# Reading substitutions at a minibinder interface

The target is a DUF6193 family natural product biosynthesis protein from Streptomyces xanthochromogenes.

Target sequence: MAEDLPHRTPQEDWEEVLALCRPPHRDGDEWTPTLWRLVQTASQDPLLRTLYPWIAVGQLHVARTADWLNKPDPYPSIAAAYGEFSVIAYPPGKGAVLLRTQSPAEAVAWTVNLIREEEFNKKA

Starting binder sequence: MSIEEKEKKIKEFFKFILIDEFGIYDDEKTVDELWDFYKDLLTDEEVNELYDFMEENAGEDDEKLFKVYEKFQKVIVERYRKKKQ

Structure prediction before any mutation:
Amino acid sequence: MAEDLPHRTPQEDWEEVLALCRPPHRDGDEWTPTLWRLVQTASQDPLLRTLYPWIAVGQLHVARTADWLNKPDPYPSIAAAYGEFSVIAYPPGKGAVLLRTQSPAEAVAWTVNLIREEEFNKKA
Amino acid sequence: MSIEEKEKKIKEFFKFILIDEFGIYDDEKTVDELWDFYKDLLTDEEVNELYDFMEENAGEDDEKLFKVYEKFQKVIVERYRKKKQ
């Protein structure tokens, strides 16, 4: 039916995520400015821009298909708040935070490397 | 139980998961702000759905806690997509 649209593209989802985080931000909003920095950086990464992003609970997630609600991927996510980025393991649990950094580029690079490692291992 | 009481219990459970168990955030104010941002997007039906799912998975087993966390994320994102349409 209409909810399972075959025509959603990664570009459409990145535009949605960018729009959710774009300035101006509300007074007292301590988390959206940090997410904005993250999403700008992540949306420009050659690998991540081919994936389908979403933001939930202050974290950026990505998946291989538009149907990620039903077909998630075991990829890390990136939490962003108060000028800090945290790469979160999949699945999260005790010790879920793999990296904390003030650099969105470092968080994105770390996440990209983990995704590439996951995909390489599937091919082995 | 009223919707408001369910919302309070869901919020407290999420703070437990996000801060105490998974350590994703270390500040209650951040989680409070995230909850306040999202709760106005949820319908009563969605609150009931989340609460029932939370109760079904109320153990401290990390796998069950992750299922509740993932369910909350899915409900929020689905609401966003319906709102934009």

All structures and binding changes here are computed predictions, not measurements.

## 1. L34Y+Q73H

Each design modifies the template, the best binder so far, and its substitutions carry forward only if it does better. Initially, binder Leu34 rests against target Trp31 and Gly58, while binder Gln73 touches target Ala56 and hydrogen-bonds to His61.

With L34Y+Q73H, the predicted hold on the target loosens greatly. No reliable pose emerges to show which substitution is responsible.

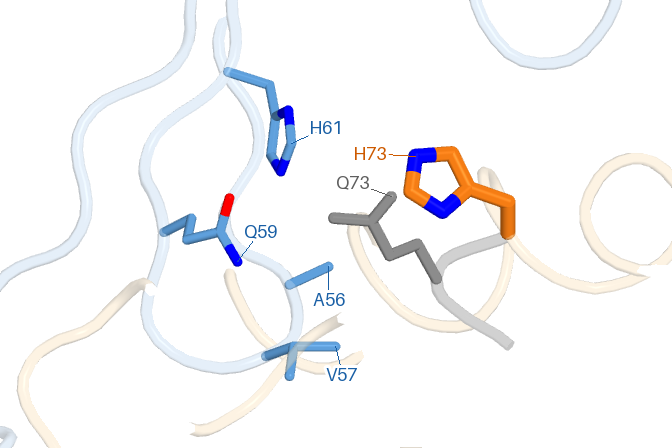
Q73H overlaid on the earlier pose near target Ala56, Val57, Gln59 and His61, with the old side chain gray, the new one orange and target residues blue. Throughout, dashed lines are the polar contacts of just the one model drawn; some don't hold up in repeat predictions, and the text doesn't count them.

## 2. Y69T+Q73L

Binder Tyr69 hydrogen-bonds to target Gln59 and touches Pro92; binder Gln73 bonds to target His61.

At a glance, Y69T+Q73L seems to hurt predicted binding. The pose is uncertain, but shorter threonine and nonpolar leucine may forfeit both hydrogen bonds.

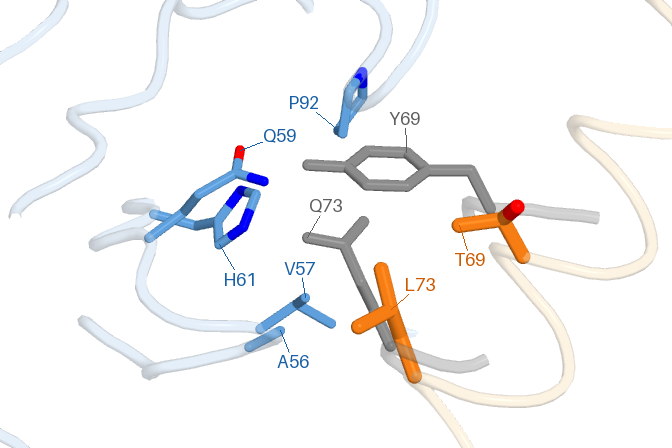
Y69T+Q73L near target Ala56, Gln59, His61 and Pro92.

## 3. L34I+Y38D

Binder Leu34 contacts target Trp31 and Gly58. One turn along helix 2, Tyr38 leans on target Val57 and hydrogen-bonds to its backbone.

Under L34I+Y38D, predicted affinity moves sharply upward, and this design becomes the template. Ile34 keeps leucine's contacts and adds target Val57, while Asp38 retains a backbone bond without the ring. Branched isoleucine and compact aspartate may fit this target loop more closely, though their contributions cannot be separated.

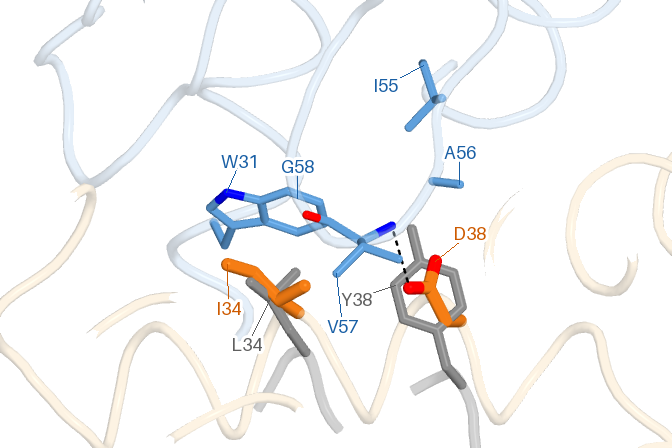
L34I+Y38D near target Trp31, Val57 and Gly58.

## 4. Y80I+R81Y

On binder helix 4, Tyr80 touches target Glu16 and Leu20 and hydrogen-bonds to the Ile55 backbone. Its neighbor Arg81 forms salt bridges with target Asp13 and Glu16.

Were the binder to take on Y80I+R81Y, the expected result would be a large loss of binding. The binder cannot be placed reliably, but isoleucine lacks the hydroxyl and tyrosine the charge that those polar contacts use.

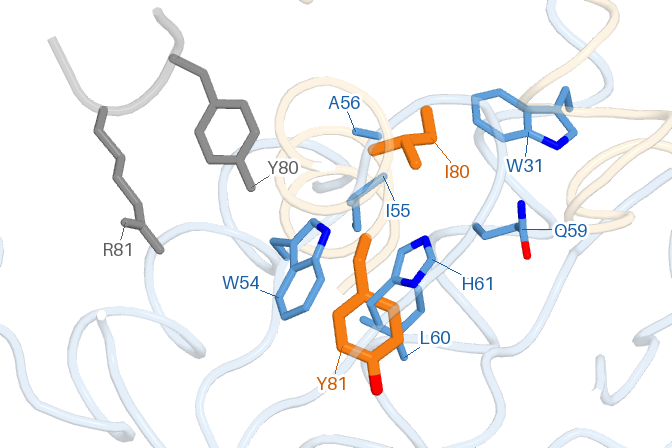
Y80I+R81Y overlaid on the earlier pose near target Trp54, Ile55 and Ala56.

## 5. L18K+F37I+D38Y

Binder Leu18 and Asp38 both engage target Val57, while binder Phe37 lies against target Leu20, Trp31 and Leu35.

In modelled binding, L18K+F37I+D38Y falls far short of the template. Its geometry is unresolved; a charge beside valine, a lost aromatic ring and the reversal at position 38 could each contribute.

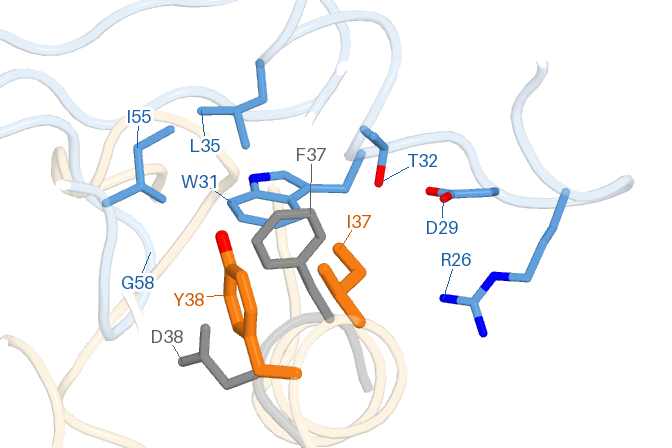
F37I+D38Y overlaid on the earlier pose near target Trp31, Leu35 and Gly58.

## 6. D38S+E70Q

Binder Asp38 hydrogen-bonds to the backbone of target Val57, whereas binder Glu70 has no consistent target partner.

Grafting D38S+E70Q onto the template greatly loosens its predicted grip. There is no dependable pose, though serine may be too short to replace aspartate.

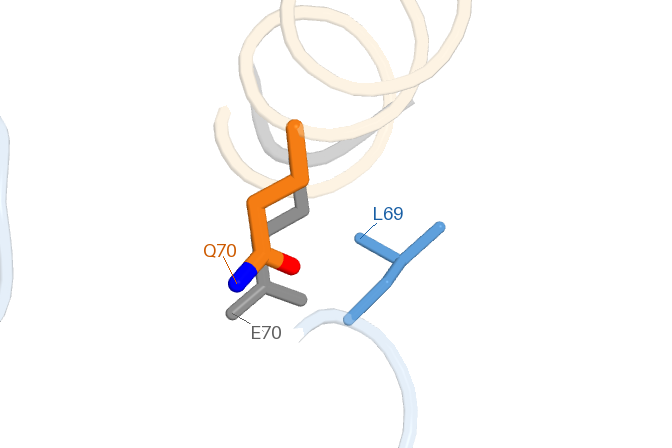
E70Q near target Leu69.

## 7. E33D+F37Y+K84N

Binder Glu33 touches target Trp31 and hydrogen-bonds to Tyr82, close to Asp29. Binder Phe37 covers the nonpolar patch around target Trp31, and binder Lys84 grazes target Glu16.

With E33D+F37Y+K84N, the computed hold becomes much weaker. Burying a hydroxyl at position 37 could be costly, but no trustworthy pose supports that inference.

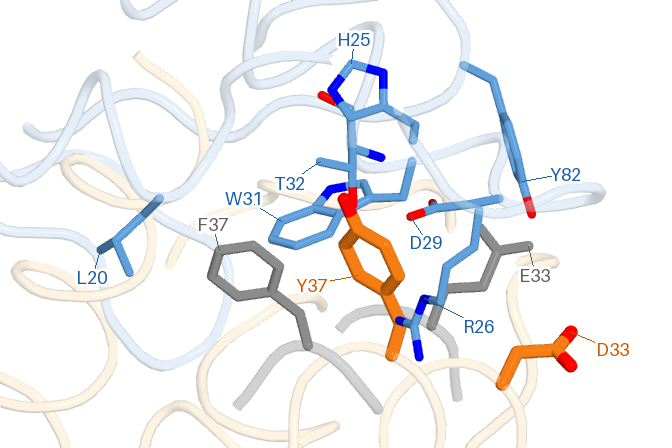
E33D+F37Y overlaid on the earlier pose near target Leu20, Asp29, Trp31 and Tyr82.

## 8. D20W+I34R+V77R

Binder Asp20 makes no lasting target contact. Binder Ile34 meets target Trp31, Val57 and Gly58, and binder Val77 meets target Trp54 and Trp68.

In brief, D20W+I34R+V77R seems to hurt predicted binding badly. Placement is uncertain, but long, charged arginines probably suit neither hydrophobic site.

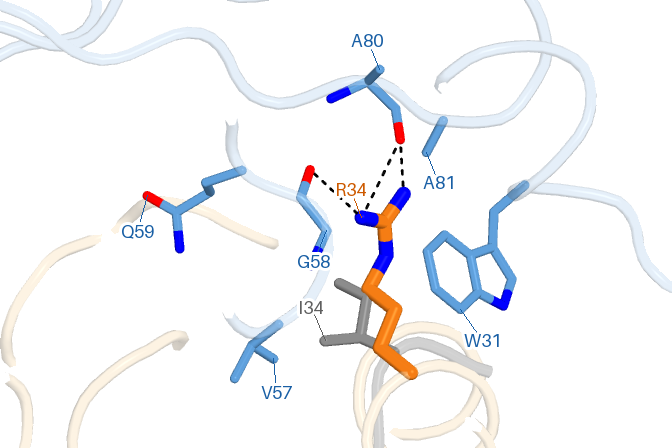
I34R near target Trp31, Val57 and Gly58.

## 9. D38V+Q85M

Binder Asp38 bonds to the target's Val57 backbone; the binder's terminal Gln85 has no regular target partner.

Under D38V+Q85M, modelled affinity moves steeply downward. Neither new residue holds a target contact, and binder Ile34 loses target Gly58. Since position 85 is disengaged either way, the likelier cause is that valine's side chain cannot hydrogen-bond.

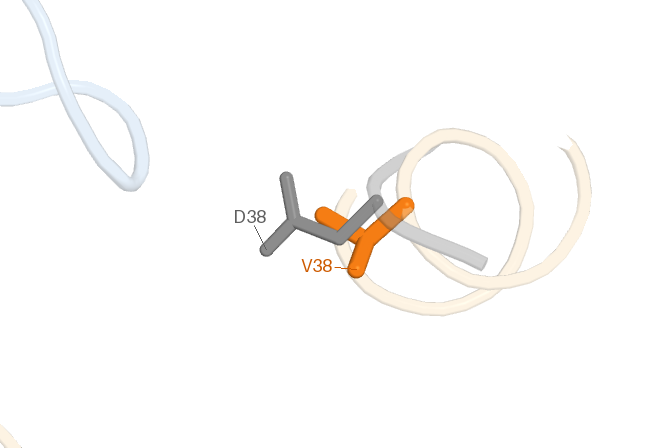
D38V with the old binder overlaid on the new pose and no target residue close enough to draw.

## 10. L18I+F66R

Leu18, on binder helix 1, touches target Val57. Binder Phe66 lies against target Tyr90 and Pro92.

Were the binder to adopt L18I+F66R, predicted binding would drop substantially. Ile18 only grazes Val57, and Arg66 sits against target Lys94 instead of the former partners. Poorer packing and repulsion between positive charges are both plausible causes.

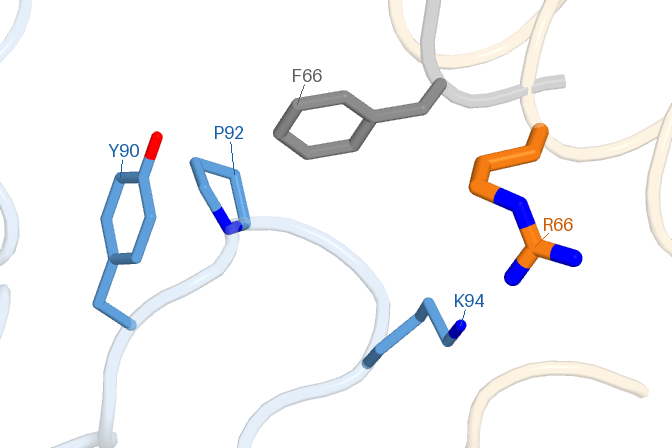
F66R near target Tyr90, Pro92 and Lys94.

## 11. F22Q+Y80F+K84Y

Binder Phe22 covers target Pro92 and Gly93. Binder Tyr80 bonds to the target's Ile55 backbone, and binder Lys84 brushes target Glu16.

The F22Q+Y80F+K84Y design underperforms the template in computed binding by a wide margin. No clear pose results; losing the ring at 22 or the hydroxyl at 80 may matter.

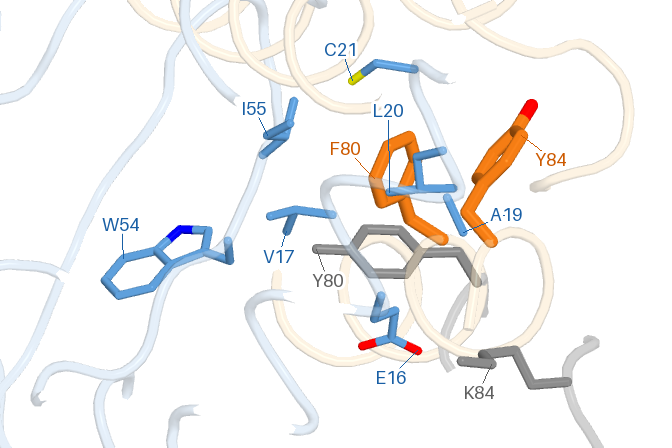
Y80F+K84Y overlaid on the earlier pose near target Glu16, Leu20 and Ile55.

## 12. Y25F+E33D+D40R

Tyr25, in a binder loop, touches target Ala79 and Ala81 and hydrogen-bonds to the Gly58 and Ala80 backbones. Binder Glu33 contacts target Trp31 and Tyr82 near Asp29, while binder Asp40 has no stable target partner.

Grafting Y25F+E33D+D40R onto the template improves its predicted grip, and all three substitutions carry forward. Phe25 keeps both alanine contacts, so the hydroxyl appears dispensable. Asp33 keeps Trp31 and its bond to Tyr82 but no longer approaches Asp29, perhaps easing repulsion. Arg40 reaches target Arg26 despite their like charges, and binder Lys29 gains a bond to target Tyr82. No substitution earns the credit alone: E33D also appears in design 7.

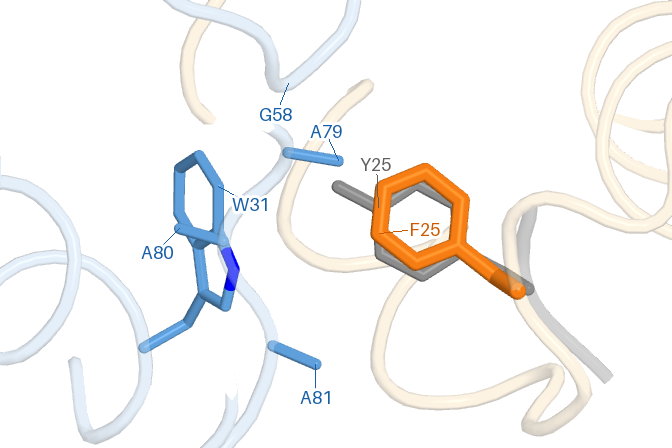
Y25F near target Gly58, Ala79, Ala80 and Ala81.

## 13. D33W+R40Q+Y80D

Binder Asp33 bonds to target Tyr82, binder Arg40 touches target Arg26, and binder Tyr80 engages target Glu16, Leu20 and Ile55.

With D33W+R40Q+Y80D, the modelled hold loosens greatly. Trp33 touches target Asp29 and Trp31 without bonding to Tyr82, and Gln40 disengages. Asp80 trades tyrosine's contacts for a negative charge beside Glu16, probably a costly exchange.

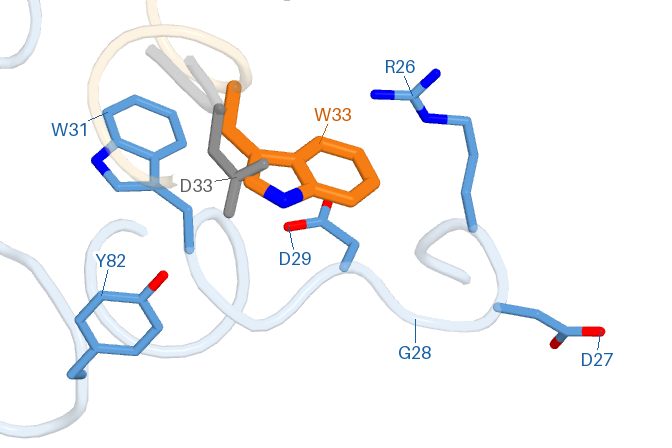
D33W near target Asp29, Trp31 and Tyr82.

## 14. L18F+Q73P+V77I

Binder Leu18 and Gln73 touch target Val57 and Ala56, respectively. Binder Val77 nestles against target Trp54 and Trp68.

On a quick reading, L18F+Q73P+V77I seems very damaging to predicted binding. Phe18 and Pro73 keep their partners, but the pose shifts, Ile77 leaves the tryptophans, and binder Tyr69 loses its bond to target Gln59. Proline may distort helix 4, although either larger side chain could also displace the binder.

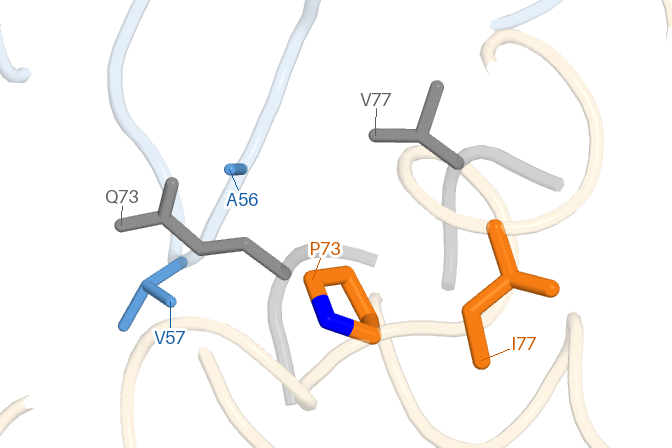
Q73P+V77I near target Ala56 and Val57, with the old binder overlaid on the new pose.

## 15. T30I+D33K+I34L

Along binder helix 2, Thr30 touches target Ala81, Asp33 bonds to target Tyr82, and Ile34 meets target Trp31, Val57 and Gly58.

Under T30I+D33K+I34L, computed affinity falls sharply. Ile30 adds contact with Tyr82, Leu34 keeps the same partners, and Lys33 bonds to the target's Gly28 backbone. Binder positions 29 and 33 both lose their hydrogen bonds to Tyr82, which may outweigh the gains.

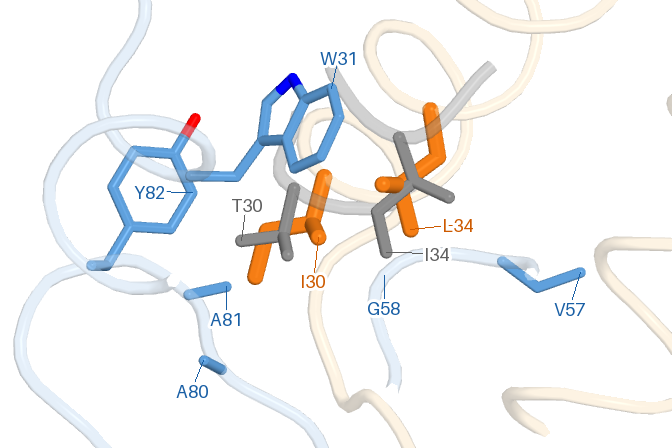
T30I+I34L near target Trp31, Val57, Ala81 and Tyr82.

## 16. F14L+F25V+Y69I

Binder Phe14 touches target Val57, and binder Phe25 covers target Ala79 and Ala81. Binder Tyr69 spans target Val57 and Pro92 while bonding to Gln59.

Were the binder to take on F14L+F25V+Y69I, a large loss of binding would be expected. Leu14 only skims Val57, Val25 loses steady contact, and Ile69 just reaches target Gly93. Smaller aliphatic side chains apparently cannot fill the space these rings occupy.

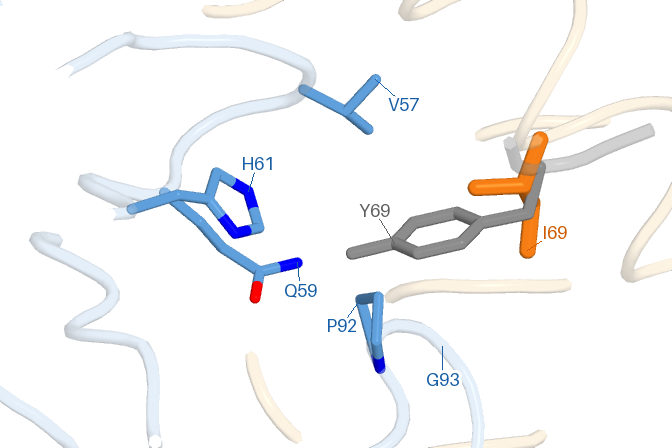
Y69I near target Val57, Gln59, Pro92 and Gly93.

## 17. Q73E+R81K

Binder Gln73 rests on target Ala56. Binder Arg81 lies against target Arg8, forms a salt bridge with Asp13 and hydrogen-bonds to the Ala66 backbone.

In predicted binding, Q73E+R81K underperforms the template. Glu73 makes only glancing contacts, and Lys81 merely brushes target Asp67 and Leu69. Positive charge alone may not replace arginine's reach and bonding geometry, though Q73E could share the blame.

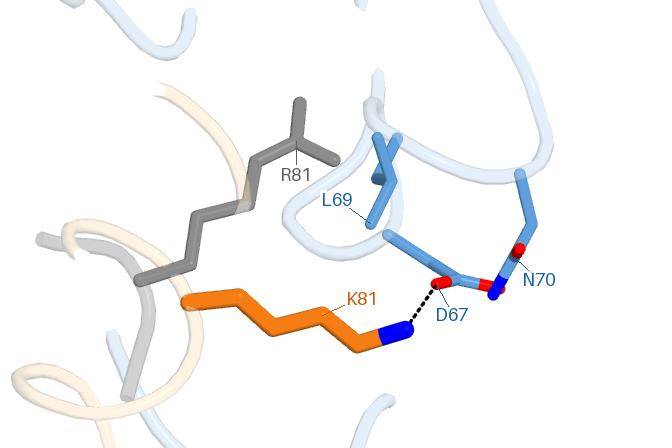
R81K near target Asp67, Leu69 and Asn70, with the old binder overlaid on the new pose.

## What the target favors

The best binder is design 12, carrying Y25F+E33D+L34I+Y38D+D40R. Its predicted binding is far better than the starting binder's, and its interface is modelled with moderate confidence.

Final binder sequence: MSIEEKEKKIKEFFKFILIDEFGIFDDEKTVDDIWDFDKRLLTDEEVNELYDFMEENAGEDDEKLFKVYEKFQKVIVERYRKKKQ

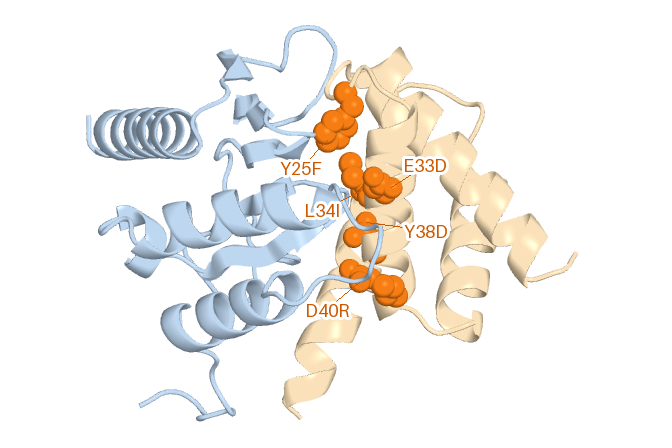
The final complex, with the target pale blue, the binder pale orange and side chains that differ from the start as orange spheres.

Every design combines substitutions, so preferences at single positions are inferences. The predictions favor surrounding target Val57 with binder Phe14, Leu18, Ile34 and Tyr69, while Asp38 bonds to its backbone. They also favor binder rings on nonpolar surfaces: Phe37 at target Trp31, Phe25 at target Ala79 and Ala81, and Phe22 and Phe66 at target Pro92. The binder's small Val77 suits target Trp54 and Trp68.

The favored polar links run from binder Lys29 and Asp33 to target Tyr82, from Tyr69 to target Gln59, from Tyr80 to target Ile55, and from Arg81 to target Asp13. The predictions argue against breaking these links, replacing interface rings with smaller aliphatic groups, putting charges on hydrophobic patches, or placing proline within helix 4.